A tryptophan sits among phenylalanine and tyrosine rings on a helical face of bacteriohemerythrin from Anaerolineae, in an aromatic patch bordered by charged, mostly acidic residues. This is the target site for a helical minibinder of 66 residues.

Target sequence: MITWDDSMTTGVAEIDAQHKELIERYNAFAETLYSHTFMTLEAGELLDFLQFYAVWHFEREEECFHKYECPVAAANKEAHAEFIHKFGQFYEQWQTQGMKPELIRQTFAELGVWIANHIRKIDTELYPCYVAHSQQ

Starting binder: REEEMREFMRLMREFLEALRAYRADPTPETRRRLEAAFEPFRELAVRLYGDEFGEFLQRVARRAMQ

All structures and binding effects here are computed predictions, with no experimental measurement behind them. Each variant is made from the baseline, the best design so far, and its substitutions are kept only if it ranks better.

## Variant 1

Problem: Binder Met9 rests against target Glu45 and Phe49, while binder Phe15 grazes target Phe52. Binder Tyr49 hydrogen-bonds to target Glu21 and lies against target Phe49 and Tyr53. What does M9N+F15V+Y49M do?

Solution: It brings a large predicted loss, with no reliable binding pose. Losing the tyrosine's hydrogen bond and making position 9 polar could both hurt, but their effects cannot be separated.

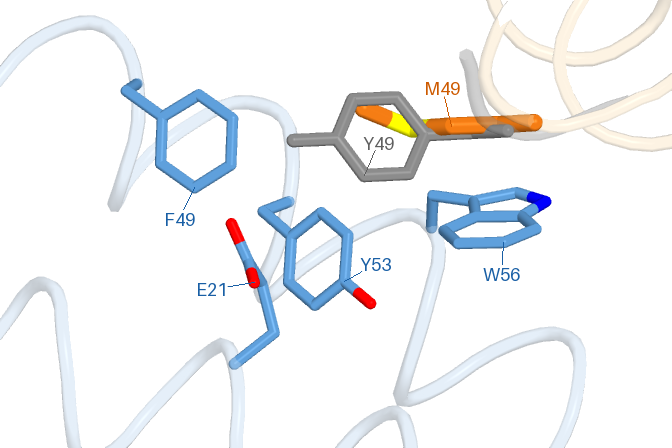
Y49M laid onto the baseline pose, with the old side chain gray, the new one orange, and target Glu21, Phe49, Tyr53 and Trp56 blue. Each close-up shows one of several predicted models, with close polar atoms joined by dashes; only those that persist from model to model count as bonds in the text.

## Variant 2

Problem: Binder Phe8 touches target Phe49, binder Phe53 meets target Trp56, and binder Phe56 sits among target Phe52, Val55, Trp56 and Glu59. How does F8I+F53W+F56V fare?

Solution: It ranks far worse and cannot be placed with confidence. All the new side chains are hydrophobic, which suggests that size and shape also matter.

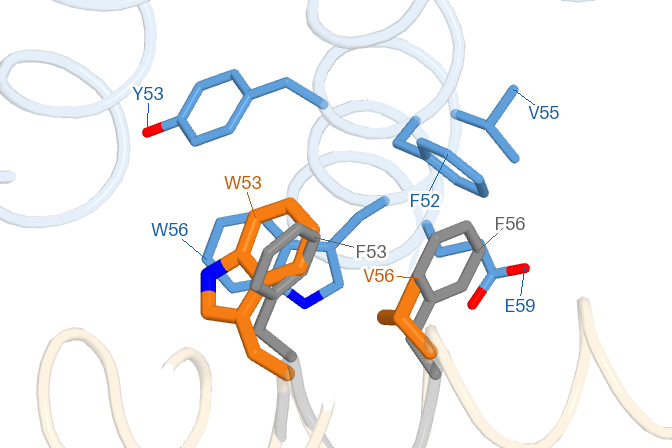
F53W+F56V overlaid on the baseline pose, with target Phe52, Tyr53, Val55, Trp56 and Glu59.

## Variant 3

Problem: Leu57, in the binder's third helix, leans on target Phe52. What happens when L57A shortens it?

Solution: The result is a predicted gain, and L57A enters the baseline. Alanine still touches target Phe52, which now also meets binder Phe41 and Phe53. Binder Met9 reaches target Leu46, while binder Met12 leaves target Glu45. In this setting, the smaller side chain may let its neighbours settle around the target's ring.

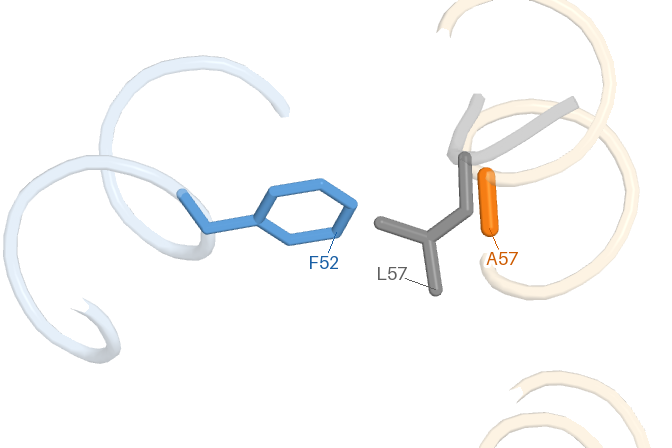
L57A beside target Phe52.

## Variant 4

Problem: Binder Phe53 now contacts target Phe52, Tyr53 and Trp56. Binder Phe56 covers the adjoining surface, including target Val55 and Glu59, and binder Arg59 forms a salt bridge with that glutamate. What follows from F53A+F56E+R59G?

Solution: A large predicted loss follows, and the pose becomes uncertain. Plausible causes include the missing rings, the missing salt bridge and a new negative charge near target Glu59.

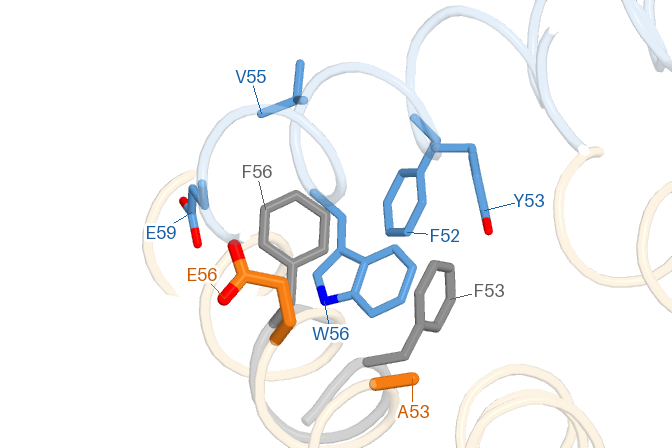
F53A+F56E overlaid on the baseline pose, with target Phe52, Tyr53, Val55, Trp56 and Glu59.

## Variant 5

Problem: Leu16, in the binder's first helix, lies against target Asp48 and Phe52. Where does L16G rank?

Solution: It ranks worse. Glycine makes no lasting contact with the target. It probably leaves the edge of the patch uncovered, and its flexibility may also weaken the helix.

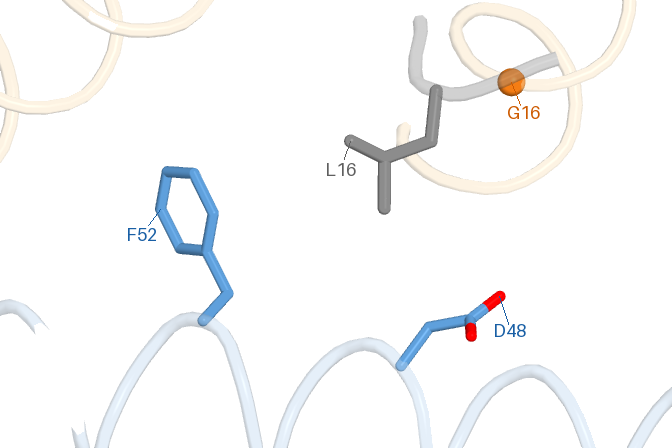
L16G with target Asp48 and Phe52.

## Variant 6

Problem: Binder Phe53 nestles among target Phe52, Tyr53 and Trp56. What is the effect of adding a hydroxyl with F53Y?

Solution: The predicted loss is large. Tyrosine keeps target Tyr53 and Trp56 but loses target Phe52. Its hydroxyl finds no hydrogen bond on the target, so the likely cost is a polar group crowded into a nonpolar space.

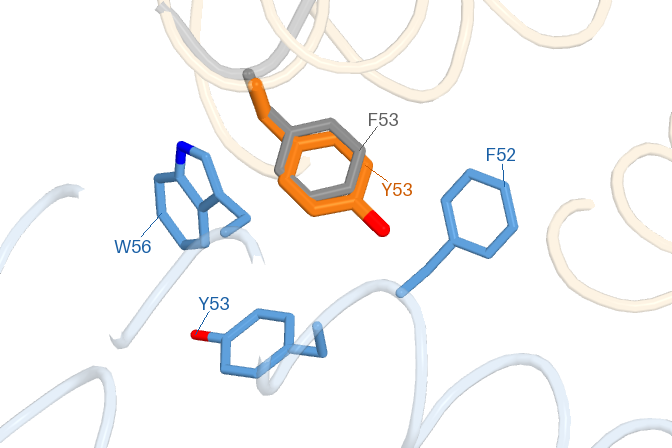
F53Y among target Phe52, Tyr53 and Trp56.

## Variant 7

Problem: Binder Phe56 touches target Phe52, Val55, Trp56 and Glu59. What does the same chemical change do here, as F56Y?

Solution: The ranking is essentially unchanged, so the baseline keeps phenylalanine. Tyrosine retains those contacts and hydrogen-bonds to the backbone of target Phe52, while binder Met9 loses target Leu46. Having a partner may just repay the cost of taking the hydroxyl out of water.

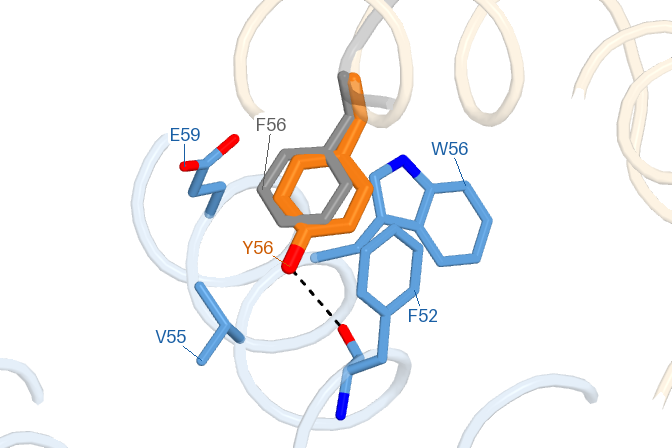
F56Y with target Phe52, Val55, Trp56 and Glu59.

## Variant 8

Problem: Binder Met9 stretches across target Glu45, Leu46 and Phe49. How does M9I compare?

Solution: It ranks far worse. Isoleucine keeps target Glu45 and Phe49 but misses Leu46. Binder Leu16 also parts from target Asp48, and binder Phe53 from target Tyr53. A shorter, branched side chain seems unable to follow methionine's path, disturbing the fit further away.

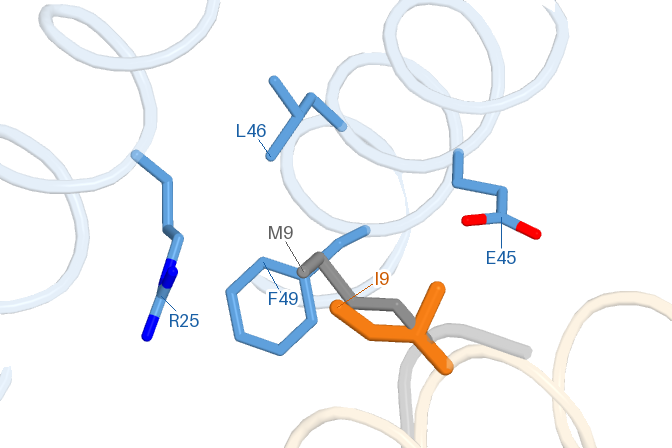
M9I with target Arg25, Glu45, Leu46 and Phe49.

## Variant 9

Problem: Tyr49, in the binder's second helix, hydrogen-bonds to target Glu21 and rests on target Phe49 and Tyr53. What comes of Y49R?

Solution: This is a large predicted loss, and no dependable pose emerges. Arginine could in principle pair with the glutamate, but it is probably a poor replacement for a ring lying against other rings.

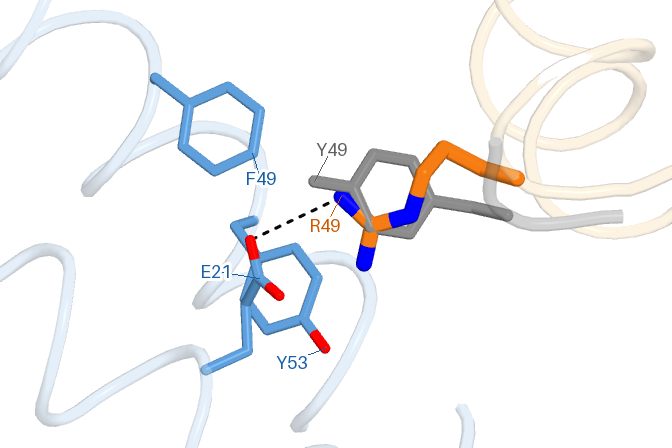
Y49R with target Glu21, Phe49 and Tyr53.

## Variant 10

Problem: Arg1, at the binder's tip, has no persistent contact with the target. What does R1K change?

Solution: The variant ranks about level and is not kept. Lysine makes no stable contact either, and preserving the charge at a loose end presumably disturbs little.

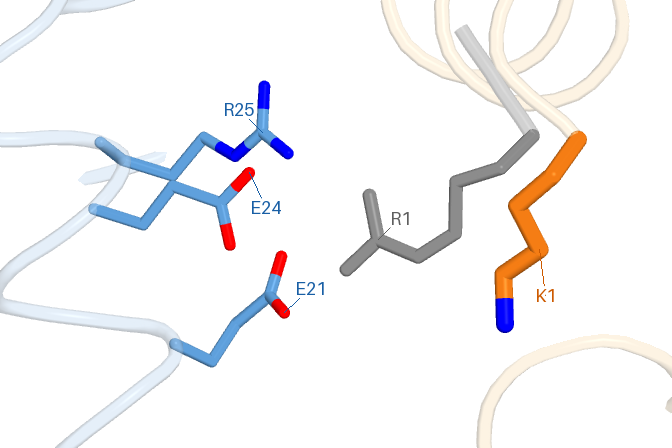
R1K with target Glu21, Glu24 and Arg25.

## Variant 11

Problem: Binder Arg13 touches target Leu41 and forms a salt bridge with target Glu45. Binder Glu52 pairs with target Arg60, though it lies near the like charge of target Glu14, and binder Arg59 pairs with target Glu59. How does R13L+E52K+R59V rank?

Solution: Far worse, with no trustworthy pose. Any relief near target Glu14 is probably outweighed by giving up the salt bridges and putting lysine near target Arg60, although no single substitution can be blamed.

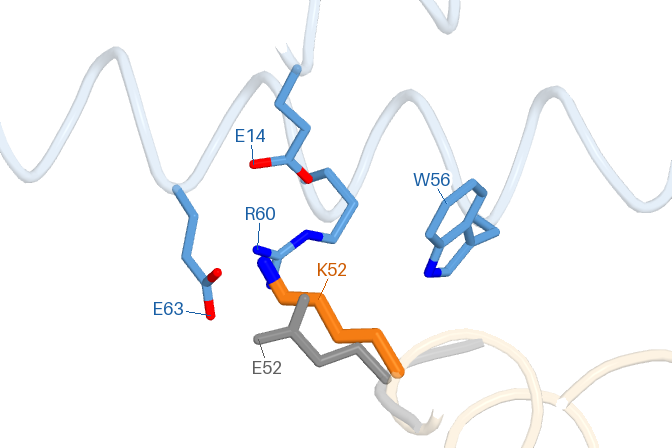
E52K overlaid on the baseline pose, with target Glu14, Trp56, Arg60 and Glu63.

## Variant 12

Problem: Binder Tyr49 links target Glu21 with the rings of target Phe49 and Tyr53. What happens with the small amide of Y49N?

Solution: A large loss is predicted, and the binder shifts. Asparagine hydrogen-bonds to target Trp56 and Arg60, while binder Phe8 and Met9 leave target Phe49 for target Trp56 and Tyr53, respectively. Asparagine is likely too short for tyrosine's role, and the new bonds apparently do not compensate.

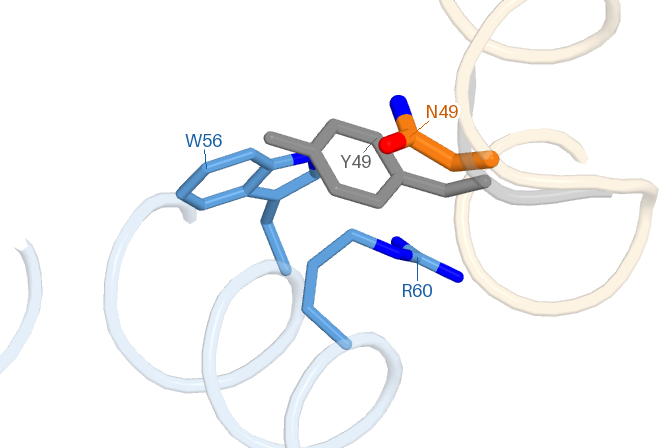
Y49N with target Trp56 and Arg60, the baseline binder laid onto the new pose.

## Variant 13

Problem: Binder Phe15 brushes target Phe52, binder Phe41 presses against it, and binder Phe53 contacts it along with target Tyr53 and Trp56. What is the result of F15L+F41L+F53L?

Solution: The variant ranks far worse, and its placement is unresolved. Replacing these rings with leucines may loosen both the interface and the binder's own core.

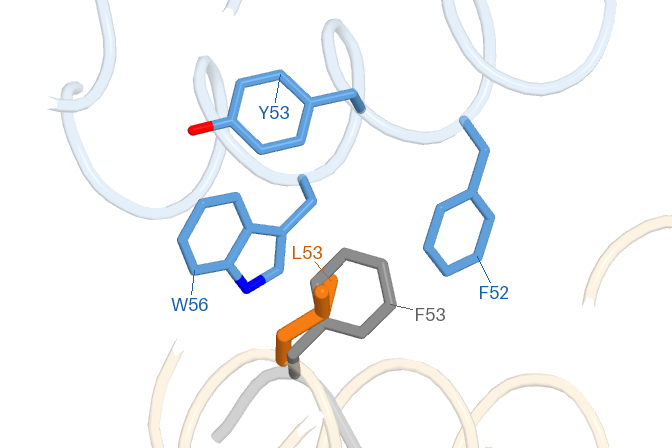
F53L with target Phe52, Tyr53 and Trp56.

## Variant 14

Problem: Binder Arg10 only skims target Glu45, and binder Met12 lies across target Asp48, Phe49 and Phe52. Binder Phe56 meets target Phe52, Val55, Trp56 and Glu59. How does R10Q+M12D+F56Y fare?

Solution: It gives a large predicted loss, without a convincing pose. F56Y alone is neutral, so suspicion falls on the others. M12D is the likelier cause, though not isolated, because it puts a negative charge against aromatic rings and beside target Asp48.

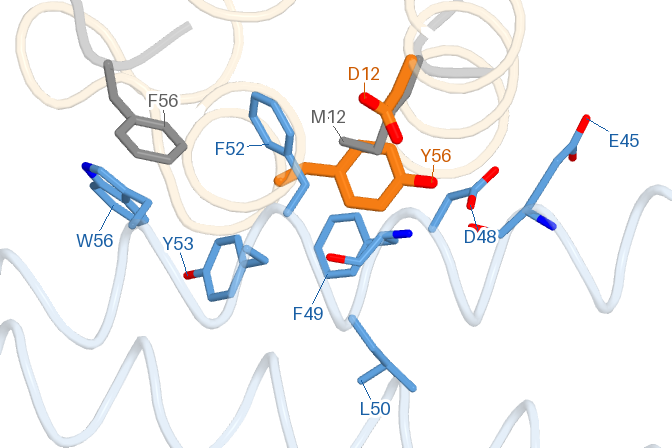
M12D+F56Y overlaid on the baseline pose, with target residues including Asp48, Phe49, Phe52 and Trp56.

## Variant 15

Problem: Binder Phe8 touches target Phe49, binder Glu52 pairs with target Arg60, and binder Val60 contacts target Phe52. What does F8R+E52N+V60L do?

Solution: It ranks far worse, leaving the binding geometry in doubt. A charge against target Phe49, a missing salt bridge and extra bulk near target Phe52 could each contribute.

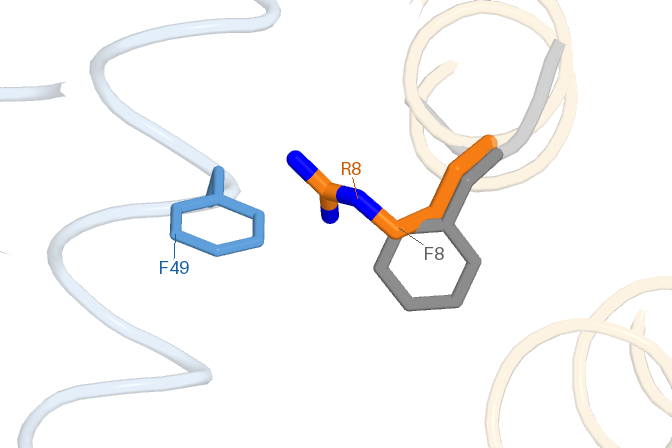
F8R overlaid on the baseline pose, beside target Phe49.

## Variant 16

Problem: Binder Phe8 meets target Phe49 ring to ring. Where does F8L, which makes it aliphatic, rank?

Solution: It ranks better, so F8L joins L57A in the baseline. Leucine still contacts target Phe49, and binder Phe53 now reaches that ring too. The smaller hydrophobic side chain may allow a closer fit around it.

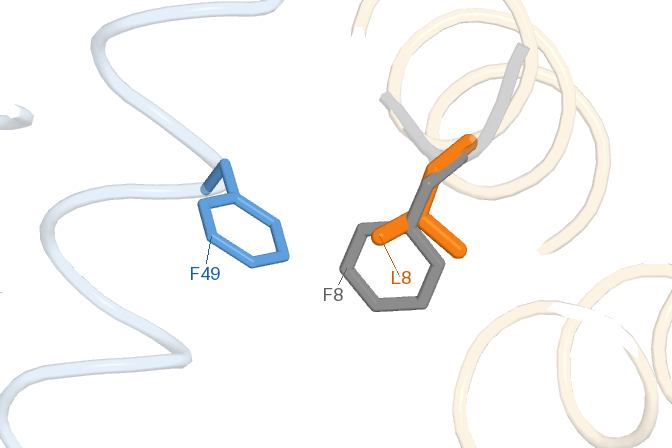
F8L beside target Phe49.

## Variant 17

Problem: Binder Leu8 touches target Phe49, binder Ala57 touches target Phe52, and binder Phe53 contacts both, plus target Tyr53 and Trp56. What happens when L8V+F53V+A57G makes each smaller?

Solution: The outcome is a large predicted loss with no well-defined pose. The combined trimming probably leaves gaps over the aromatic patch, and valine and glycine also favor helices less than the residues they replace.

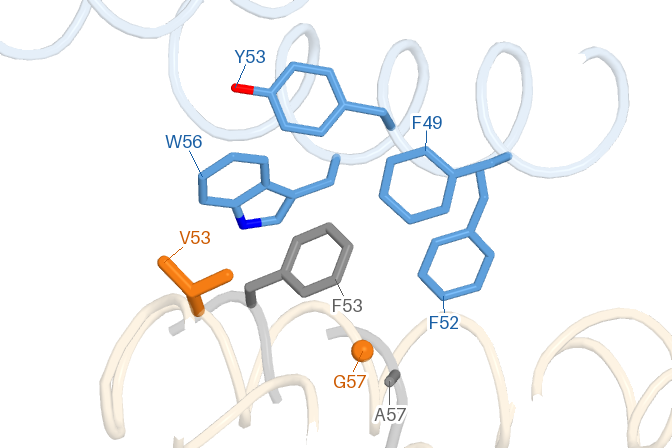
F53V+A57G overlaid on the baseline pose, with target Phe49, Phe52, Tyr53 and Trp56.

## Variant 18

Problem: Ala36 and Leu44, in the binder's second helix, have no consistent target contact, while binder Ala57 touches target Phe52. How does A36S+L44K+A57L compare?

Solution: It yields a predicted gain and becomes the baseline. Binder Ser36 and Lys44 make no lasting target contact, and the restored Leu57 rests on target Phe52. Binder Met12 and Leu16 gain contact with target Glu45 and Phe52, respectively, while binder Met9 loses target Leu46 and binder Val60 loses target Phe52. These contacts do not clearly explain the gain. Since L57A helps in variant 3, the better residue there may depend on its surroundings, or the other substitutions may be responsible.

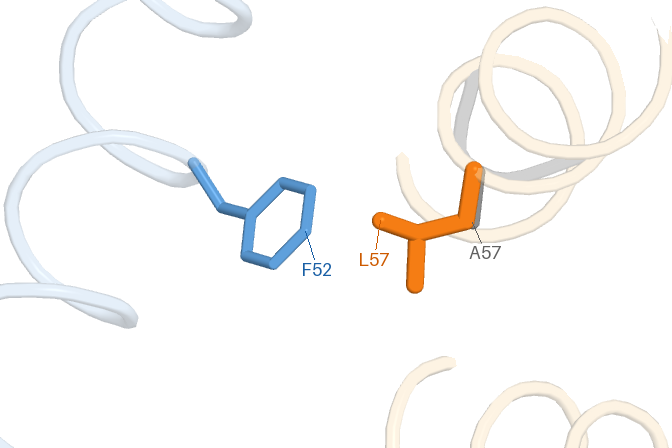
A57L beside target Phe52.

## Variant 19

Problem: Binder Tyr49 lies against target Glu21, Phe49 and Tyr53, hydrogen-bonding to the glutamate. What does Y49D bring?

Solution: It ranks far worse. The binder adopts a different pose, in which aspartate only grazes target Arg25. Loss of the ring, shared by every replacement tried here, is a likely cause, perhaps compounded by repulsion from target Glu21.

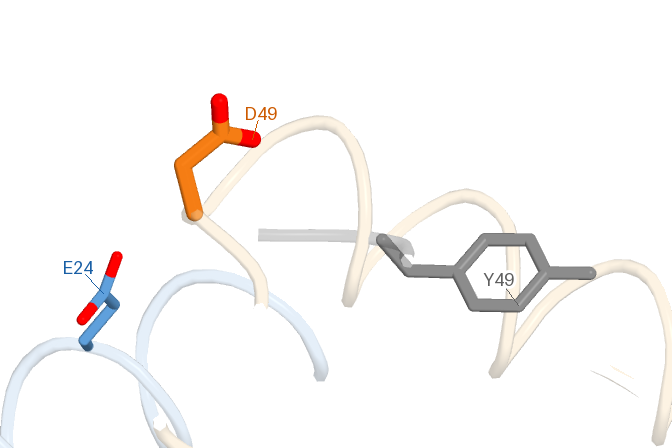
Y49D with target Glu24, the baseline binder laid onto the new pose.

## The design and the site

The best design is variant 18, which differs from the start by F8L+A36S+L44K. It ranks far better than the starting binder, and its interface is predicted with confidence.

Final binder: REEEMRELMRLMREFLEALRAYRADPTPETRRRLESAFEPFREKAVRLYGDEFGEFLQRVARRAMQ

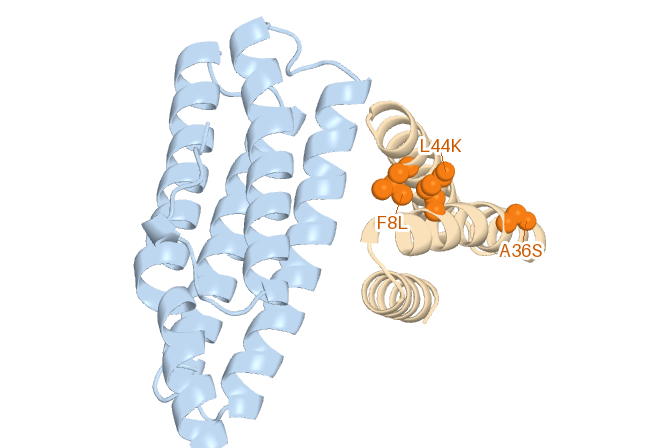
The whole final complex, with the target pale blue, the binder pale orange and the side chains that differ from the start as orange spheres.

The predictions favor a closely fitted hydrophobic surface over target Phe49, Phe52, Tyr53 and Trp56. On the binder, that means tyrosine at 49, offering both a ring and a hydrogen bond to target Glu21, phenylalanine at 53, and phenylalanine or tyrosine at 56. The first helix does best with leucine at 8, flexible methionine at 9 and leucine at 16, alongside Met12, whose role is never tested alone. Binder position 57 accepts alanine or leucine.

Around the rim, the favored design keeps binder Glu52 paired with target Arg60 and binder Arg59 with target Glu59, although the evidence for these comes only from combined substitutions. The predictions argue against a hydroxyl at binder position 53, isoleucine at 9, glycine at 16 and removal of the ring at 49. More tentatively, they also disfavor placing charges on the aromatic patch or shrinking several of the side chains that cover it at once.